Engineer: The target is a DUF86 domain-containing protein from the TACK group: MNRRMRYLDKLRHIDKRISNIRRWLPELGDEKTKLAIYKAFQEIVEAIFDIIAMKLVDLRIPPKDNYANLEELERRGMMEGSLLDTLREANGLRNRLVHSYNTLSDEIALKSIELLLPKLERVREVMEGWI

The starting design is a 70-residue minibinder: MSEEEKKIDKFLEEAIIQLAASDEEKLDKKKVKEAIKLIERIKKEDLKTRKKLKEELKKVLIKGGLNPPQ

Predicted complex (target, then binder):
Amino acid sequence: MNRRMRYLDKLRHIDKRISNIRRWLPELGDEKTKLAIYKAFQEIVEAIFDIIAMKLVDLRIPPKDNYANLEELERRGMMEGSLLDTLREANGLRNRLVHSYNTLSDEIALKSIELLLPKLERVREVMEGWI
Amino acid sequence: MSEEEKKIDKFLEEAIIQLAASDEEKLDKKKVKEAIKLIERIKKEDLKTRKKLKEELKKVLIKGGLNPPQ
């Protein structure tokens, strides 16, 4: 699979999981759907940062951790500051969901996913323009 | 909805995201619980009370280790 096709496969995955969450959130009524939403959100964030790392490699820049990679995008002017802030927030929430299931209110986590989702879709559009 | 109510709603949305996205080990857990209760109460109150609670919420968030929006 060539580099462009790997890139497009990750963008398509992001689209699918965004669509899943949009359908599932209004109908959330059980723990199974809640966990599916959390997993879908985690996959969106992971795919976005995978694409960022791939782009940095294409530019001959060694990728590092997610936050450091965002600093590199900022330094190069590759993404506007508001979207970089969105990605910092999304990465923070993804980390909380992985490590902190008893210390974060589901109501707060789910509302945050709802609020972040259209912004993550905007990030996806920007990254599509990188191809 | 009035312009002031829209500003309070936007503040609440940004505060919710900050709470969700922050490293829990760097936050004061008591202040986080207070902030969540204030957020829920603000949704139920009239505009005059919402304005007062927003300022209280901002103070609680700062004491909890966050940097809330205006």

Where do they meet?

Analyst: The target site comprises helical residues Glu89, Gly92, Leu93, Arg96, Glu107, Ile108, Lys111, Ser112, Leu115 and Leu116, plus loop residues Asn102, Thr103 and Leu104. The binder faces it with its first helix, the following loop and part of its second helix. Every structure and binding outcome here is computed, and none is measured.

Engineer: Each step modifies the parent sequence, meaning the best design so far. Does the binder variant p.Ala21Phe bind less or more avidly than the start?

Analyst: Far less avidly, by prediction. Binder Ala21, in the first helix, rests against target Glu89 and Gly92. With phenylalanine there, no reliable complex emerges. Glycine has no side chain and lets a neighbouring helix come very close, so the ring probably lacks room.

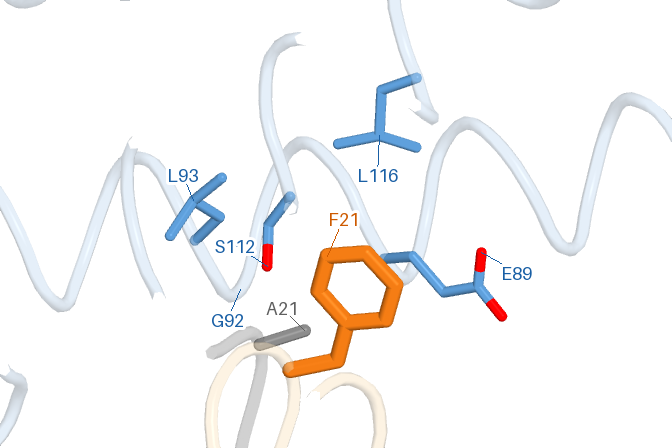
Binder p.Ala21Phe near target Glu89, Gly92 and Leu93, with the old side chain gray, the new one orange and target residues blue. Throughout, dashed lines are the polar contacts of just the one model drawn; the description keeps to bonds found in a majority of the models.

Engineer: Is complex formation favoured or disfavoured by p.Ala21Val?

Analyst: Disfavoured in the model. Valine keeps the contacts with target Glu89 and Gly92 and reaches Leu93. Binder Leu19 also meets target Ile108, and the backbone of binder Ala20 hydrogen-bonds to target Arg96. The added contacts don't explain the loss, but a branched side chain may crowd this spot, and valine suits a helix less well than alanine.

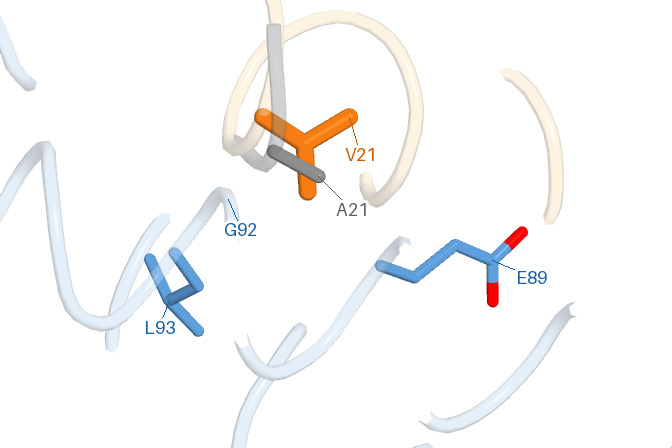
Binder p.Ala21Val with target Glu89, Gly92 and Leu93.

Engineer: Give a verdict on p.Ile16Tyr: tighter, looser or the same?

Analyst: Predicted to be much looser. Binder Ile16, in the first helix, lies against target Ile108 and Lys111 and has a backbone hydrogen bond to Ser112. The tyrosine variant has no dependable placement on the target. I infer that its long aromatic side chain fits poorly where compact isoleucine sits.

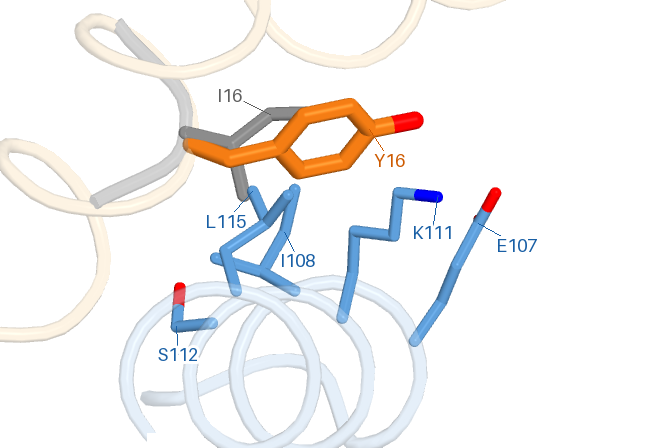
Binder p.Ile16Tyr with target Ile108, Lys111 and Ser112.

Engineer: What does p.Ala21Ser do to affinity?

Analyst: It raises predicted affinity, and this variant becomes the parent sequence. Serine touches target Glu89 and Gly92 just as alanine does, so the contacts don't account for the gain. A small hydroxyl group may suit the polar surroundings of Glu89, although no new hydrogen bond appears.

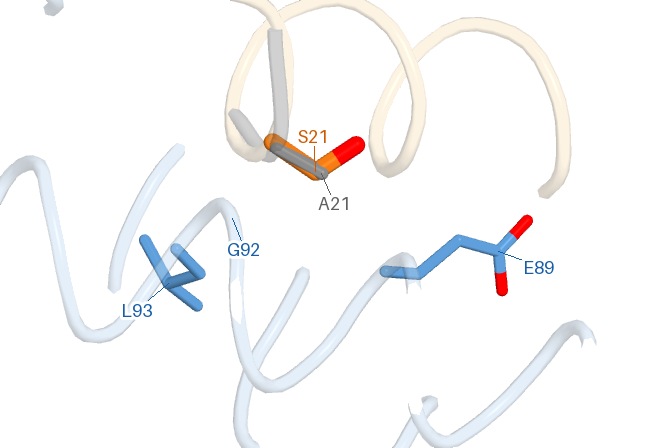
Binder p.Ala21Ser with target Glu89, Gly92 and Leu93.

Engineer: Can I order p.Ser21Asn and expect to retain binding?

Analyst: No, predicted binding drops sharply. Serine nestles against target Glu89 and Gly92, whereas asparagine leaves the model unable to settle on a complex. Both are polar, so the extra size of the amide is the likelier problem.

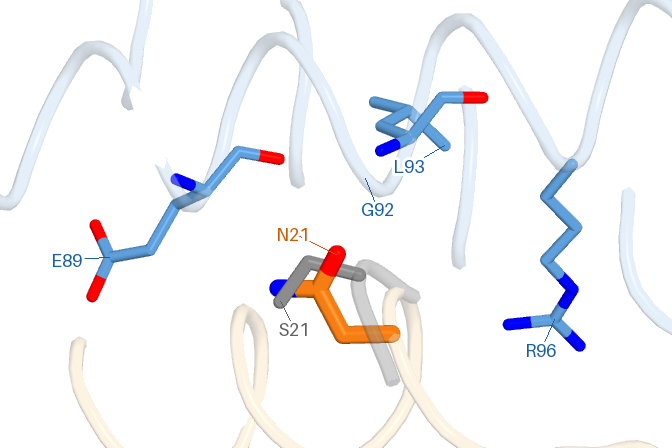
Binder p.Ser21Asn with target Glu89, Gly92, Leu93 and Arg96.

Engineer: Does p.Leu27Phe bind less or more avidly than the parent sequence?

Analyst: About equally avidly in the prediction, so it isn't kept. Binder loop residue Leu27 only grazes target Arg96, while Phe27 has a backbone hydrogen bond to it. Binder Ser22 gains a hydrogen bond to Arg96 too, and binder Lys29 meets target Thr103. However, binder Ile17 loses contact with target Ser112, binder Leu19 loses its backbone bond to Arg96, and binder Glu24 loses a hydrogen bond to Thr103. The gains and losses seem to cancel.

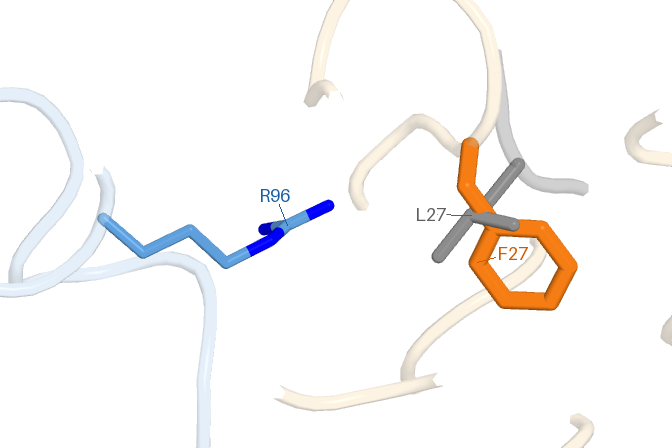
Binder p.Leu27Phe with target Arg96.

Engineer: Does p.Leu19Ile favour or disfavour complex formation?

Analyst: The prediction favours it, and Ile19 joins Ser21 in the parent sequence. Binder Leu19, in the first helix, contributes a backbone hydrogen bond to target Arg96. Isoleucine preserves that and adds contact with target Ile108. The two isomers are the same size, so branching nearer the backbone probably brings nonpolar surface closer to Ile108.

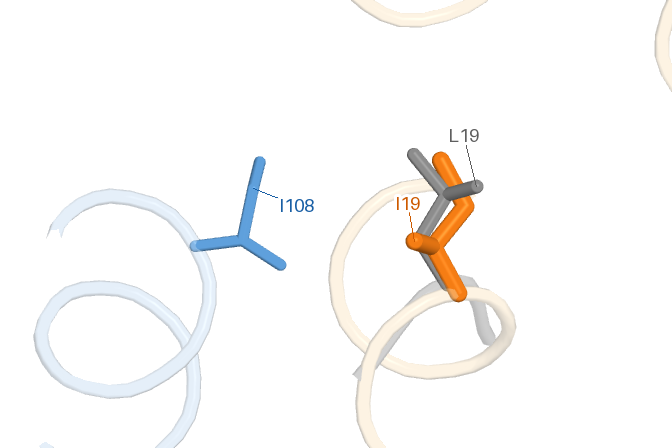
Binder p.Leu19Ile with target Ile108.

Engineer: Is binding tighter, looser or the same with p.Glu24Pro?

Analyst: About the same, as modelled, and the parent sequence stays. In this parent, binder loop residue Glu24 leans against target Arg96. Proline touches both Arg96 and Thr103, while binder Ile36, in the second helix, loses contact with target Ile108. The loop appears to tolerate a rigid, uncharged residue without profiting from it.

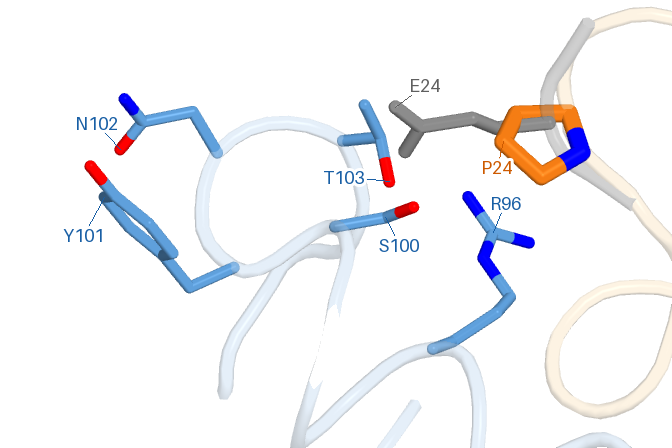
Binder p.Glu24Pro with target Arg96, Ser100 and Thr103.

Engineer: Tell me what p.Ser21Gln does to affinity.

Analyst: It lowers predicted affinity greatly. Serine's fit against target Glu89 and Gly92 gives way to a complex too uncertain to interpret. Glutamine is longer and more flexible than asparagine, yet fares similarly, which again suggests a shortage of space.

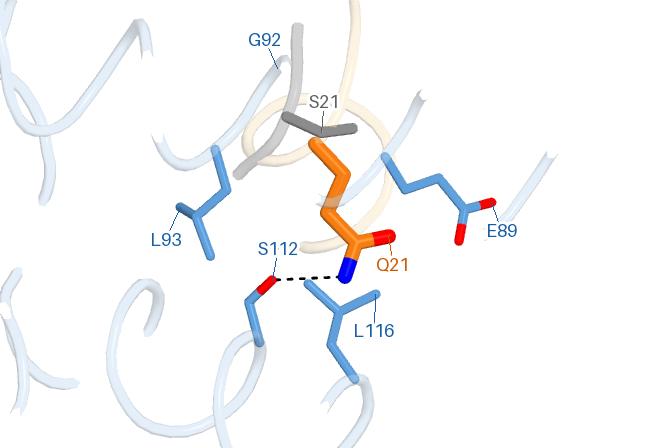
Binder p.Ser21Gln with target Glu89, Gly92 and Leu93.

Engineer: Would binding hold up if I ordered p.Ser21Asp?

Analyst: No, it is expected to fall steeply, and no trustworthy bound arrangement is found. Aspartate would put a negative charge where serine touches target Glu89, beside Gly92. Repulsion may contribute, but neutral asparagine also does badly, so size could be enough.

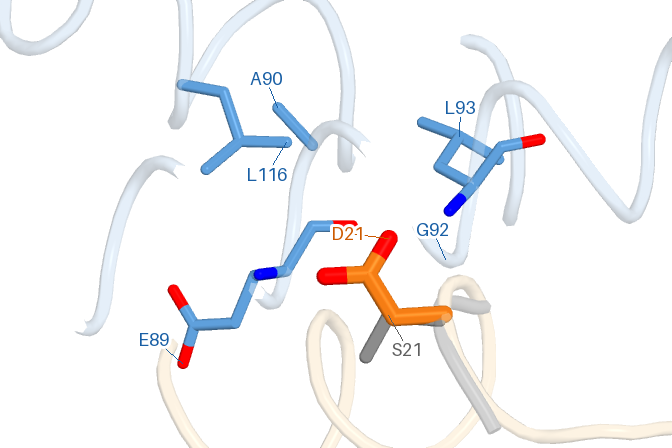
Binder p.Ser21Asp laid onto the earlier design's pose, with target Glu89, Gly92 and Leu93.

Engineer: Does the p.Glu40Arg variant bind less or more avidly?

Analyst: More avidly, by prediction, so the parent sequence now carries Ser21, Ile19 and Arg40. Binder Glu40, in the second helix, sits close to the like charge of target Glu107. Arginine forms a salt bridge with that residue instead. Exchanging repulsion for attraction is the likely source of the gain.

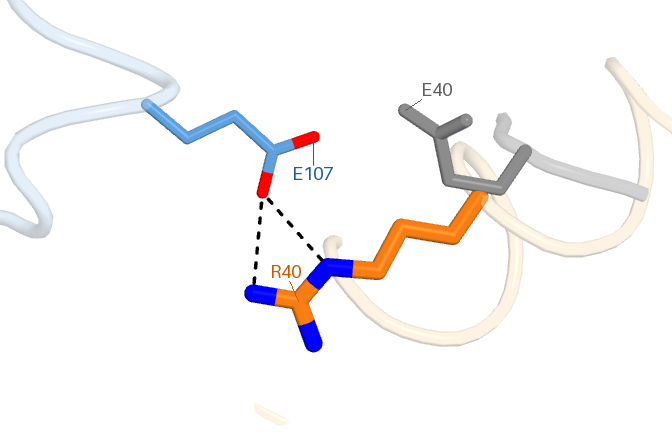
Binder p.Glu40Arg with target Glu107.

Engineer: Is the complex favoured or disfavoured by p.Ser22Ala?

Analyst: Neither; predicted formation is essentially unaffected, and Ser22 stays. This binder loop residue hydrogen-bonds to target Arg96 through its backbone, which alanine does equally well. Binder Glu24 also picks up contact with target Ser100. The serine hydroxyl looks dispensable.

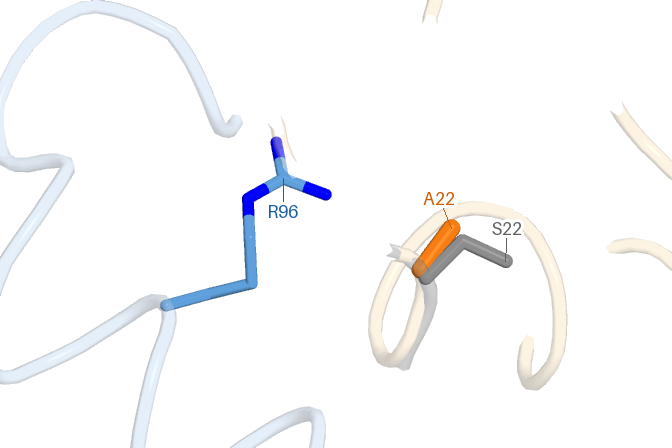
Binder p.Ser22Ala with target Arg96.

Engineer: What is the verdict on p.Glu24Pro in the current parent sequence?

Analyst: Modelled binding is again about the same, and it isn't adopted. Here binder Glu24 rests against target Arg96, forms a salt bridge with it, and hydrogen-bonds to both the backbone and side chain of target Thr103. Proline retains only the packing with Arg96. The contacts don't explain why that costs so little. Perhaps exposed polar bonds are worth little against competing water, or a stiffer loop compensates.

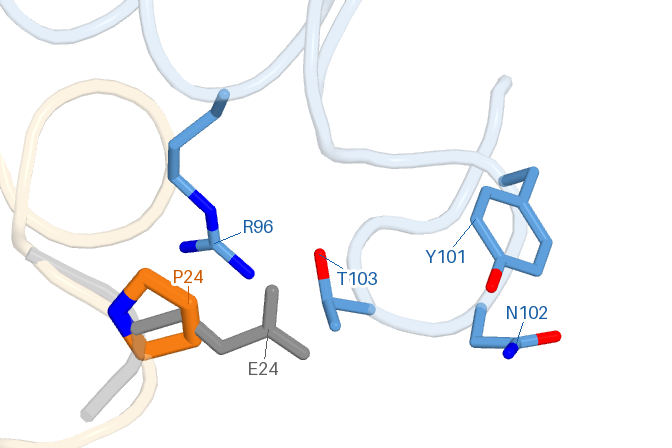
Binder p.Glu24Pro with target Arg96, Asn102 and Thr103.

Engineer: How does p.Glu25Asn affect affinity?

Analyst: It leaves predicted affinity about unchanged, so the parent sequence stands. Neither glutamate nor asparagine at this binder loop position has a persistent contact with the target, which probably explains the indifference. Neighbouring binder Glu24 gains contact with target Ser100, with no evident benefit.

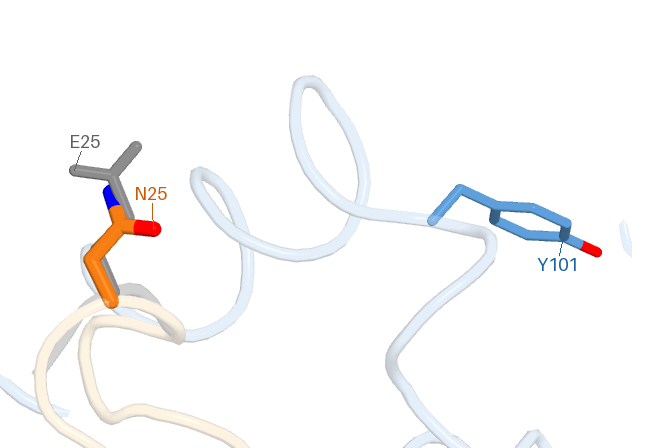
Binder p.Glu25Asn with target Tyr101.

Engineer: Can I order p.Glu24Arg and count on keeping binding?

Analyst: No, the prediction is that binding drops. Arginine touches target Arg96 and Thr103 but lacks glutamate's salt bridge and hydrogen bonds. Proline gives those up too without a penalty, so their loss alone is an unlikely cause. More plausibly, a long, positively charged side chain is unwelcome beside Arg96.

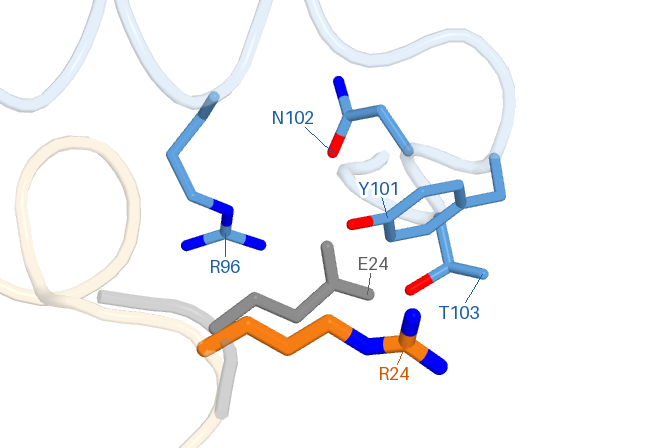
Binder p.Glu24Arg with target Arg96 and Thr103.

Engineer: Is p.Glu24Gln a less or more avid binder than the parent sequence?

Analyst: It is predicted to be about equally avid, and Glu24 remains. Glutamine gives up the salt bridge but lies against target Arg96 and Thr103 and hydrogen-bonds to Ser100 and Thr103. Together with proline, it suggests that this position does not need a negative charge.

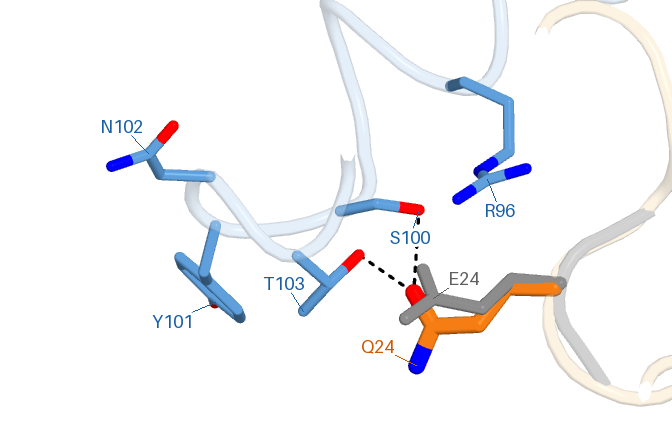
Binder p.Glu24Gln with target Arg96, Ser100 and Thr103.

Engineer: Is complex formation favoured or disfavoured by p.Ala20Lys?

Analyst: Strongly disfavoured in the model. Binder Ala20, in the first helix, lightly brushes target Gly92, Leu93, Arg96, Leu104, Ile108 and Ser112. With lysine, the binder adopts a different pose, in which residue 20 has a backbone hydrogen bond to target Arg6. Alanine seems to occupy an enclosed spot that cannot take a long, charged side chain.

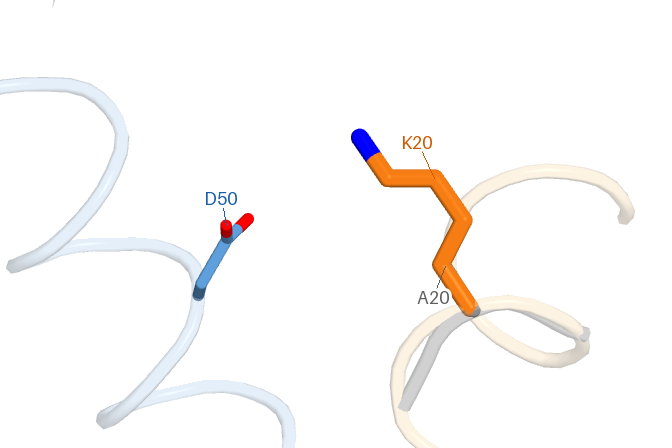
Binder p.Ala20Lys with target Asp50, the old binder laid onto the new pose.

Engineer: And p.Ala20Tyr: tighter, looser or the same?

Analyst: Much looser, by prediction. Alanine's light contacts in the site are lost as the binder again takes a different pose. Tyrosine lies against target Asp50, Ala53 and Met54, with a backbone hydrogen bond to Arg3. Since a neutral ring and a charged chain both displace the binder, bulk is the probable common cause.

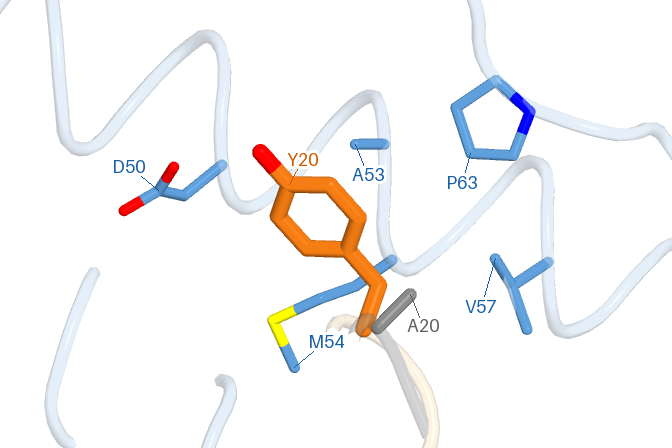
Binder p.Ala20Tyr with target Asp50, Ala53 and Met54, the old binder laid onto the new pose.

Engineer: Which design comes out best overall?

Analyst: The one carrying p.Leu19Ile/p.Ala21Ser/p.Glu40Arg. Its predicted binding is far better than the start's, and its interface is modelled with confidence.

Its sequence is: MSEEEKKIDKFLEEAIIQIASSDEEKLDKKKVKEAIKLIRRIKKEDLKTRKKLKEELKKVLIKGGLNPPQ

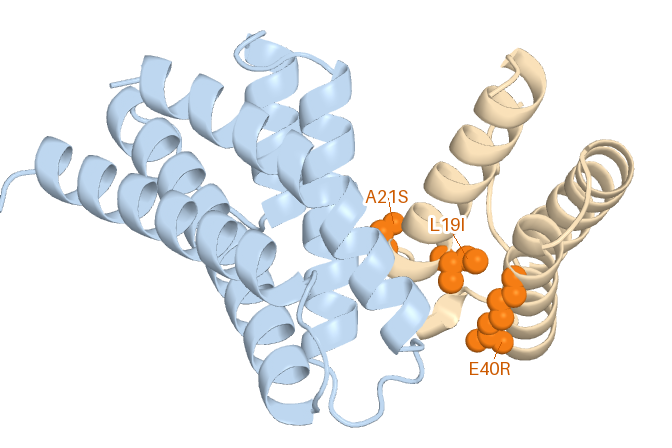
The whole final complex, with the target pale blue, the binder pale orange and side chains that differ from the start as orange spheres.

Engineer: What does this target want from a binder?

Analyst: The predictions favour a close-fitting helix with aliphatic side chains. Binder Ile16 and Ile19 meet target Ile108, and isoleucine is preferred to tyrosine at 16 and to leucine at 19. Binder Ile17 covers target Glu89, Ser112, Leu115 and Leu116, while binder Glu13 touches Leu115 and binder Ile36 touches Ile108, though no step tests those positions.

Binder positions 20 and 21 should stay small, with alanine at 20 and preferably serine at 21, against target Glu89 and Gly92. Arginine is favoured at binder position 40, opposite target Glu107. Target Arg96 forms backbone hydrogen bonds with binder residues 19 and 22, and the loop is fairly permissive, accepting glutamate, glutamine or proline at 24.

The predictions argue against tyrosine at binder position 16, bulk at 20, anything larger than serine at 21, and like charges facing each other, whether arginine at 24 beside target Arg96 or glutamate at 40 beside target Glu107.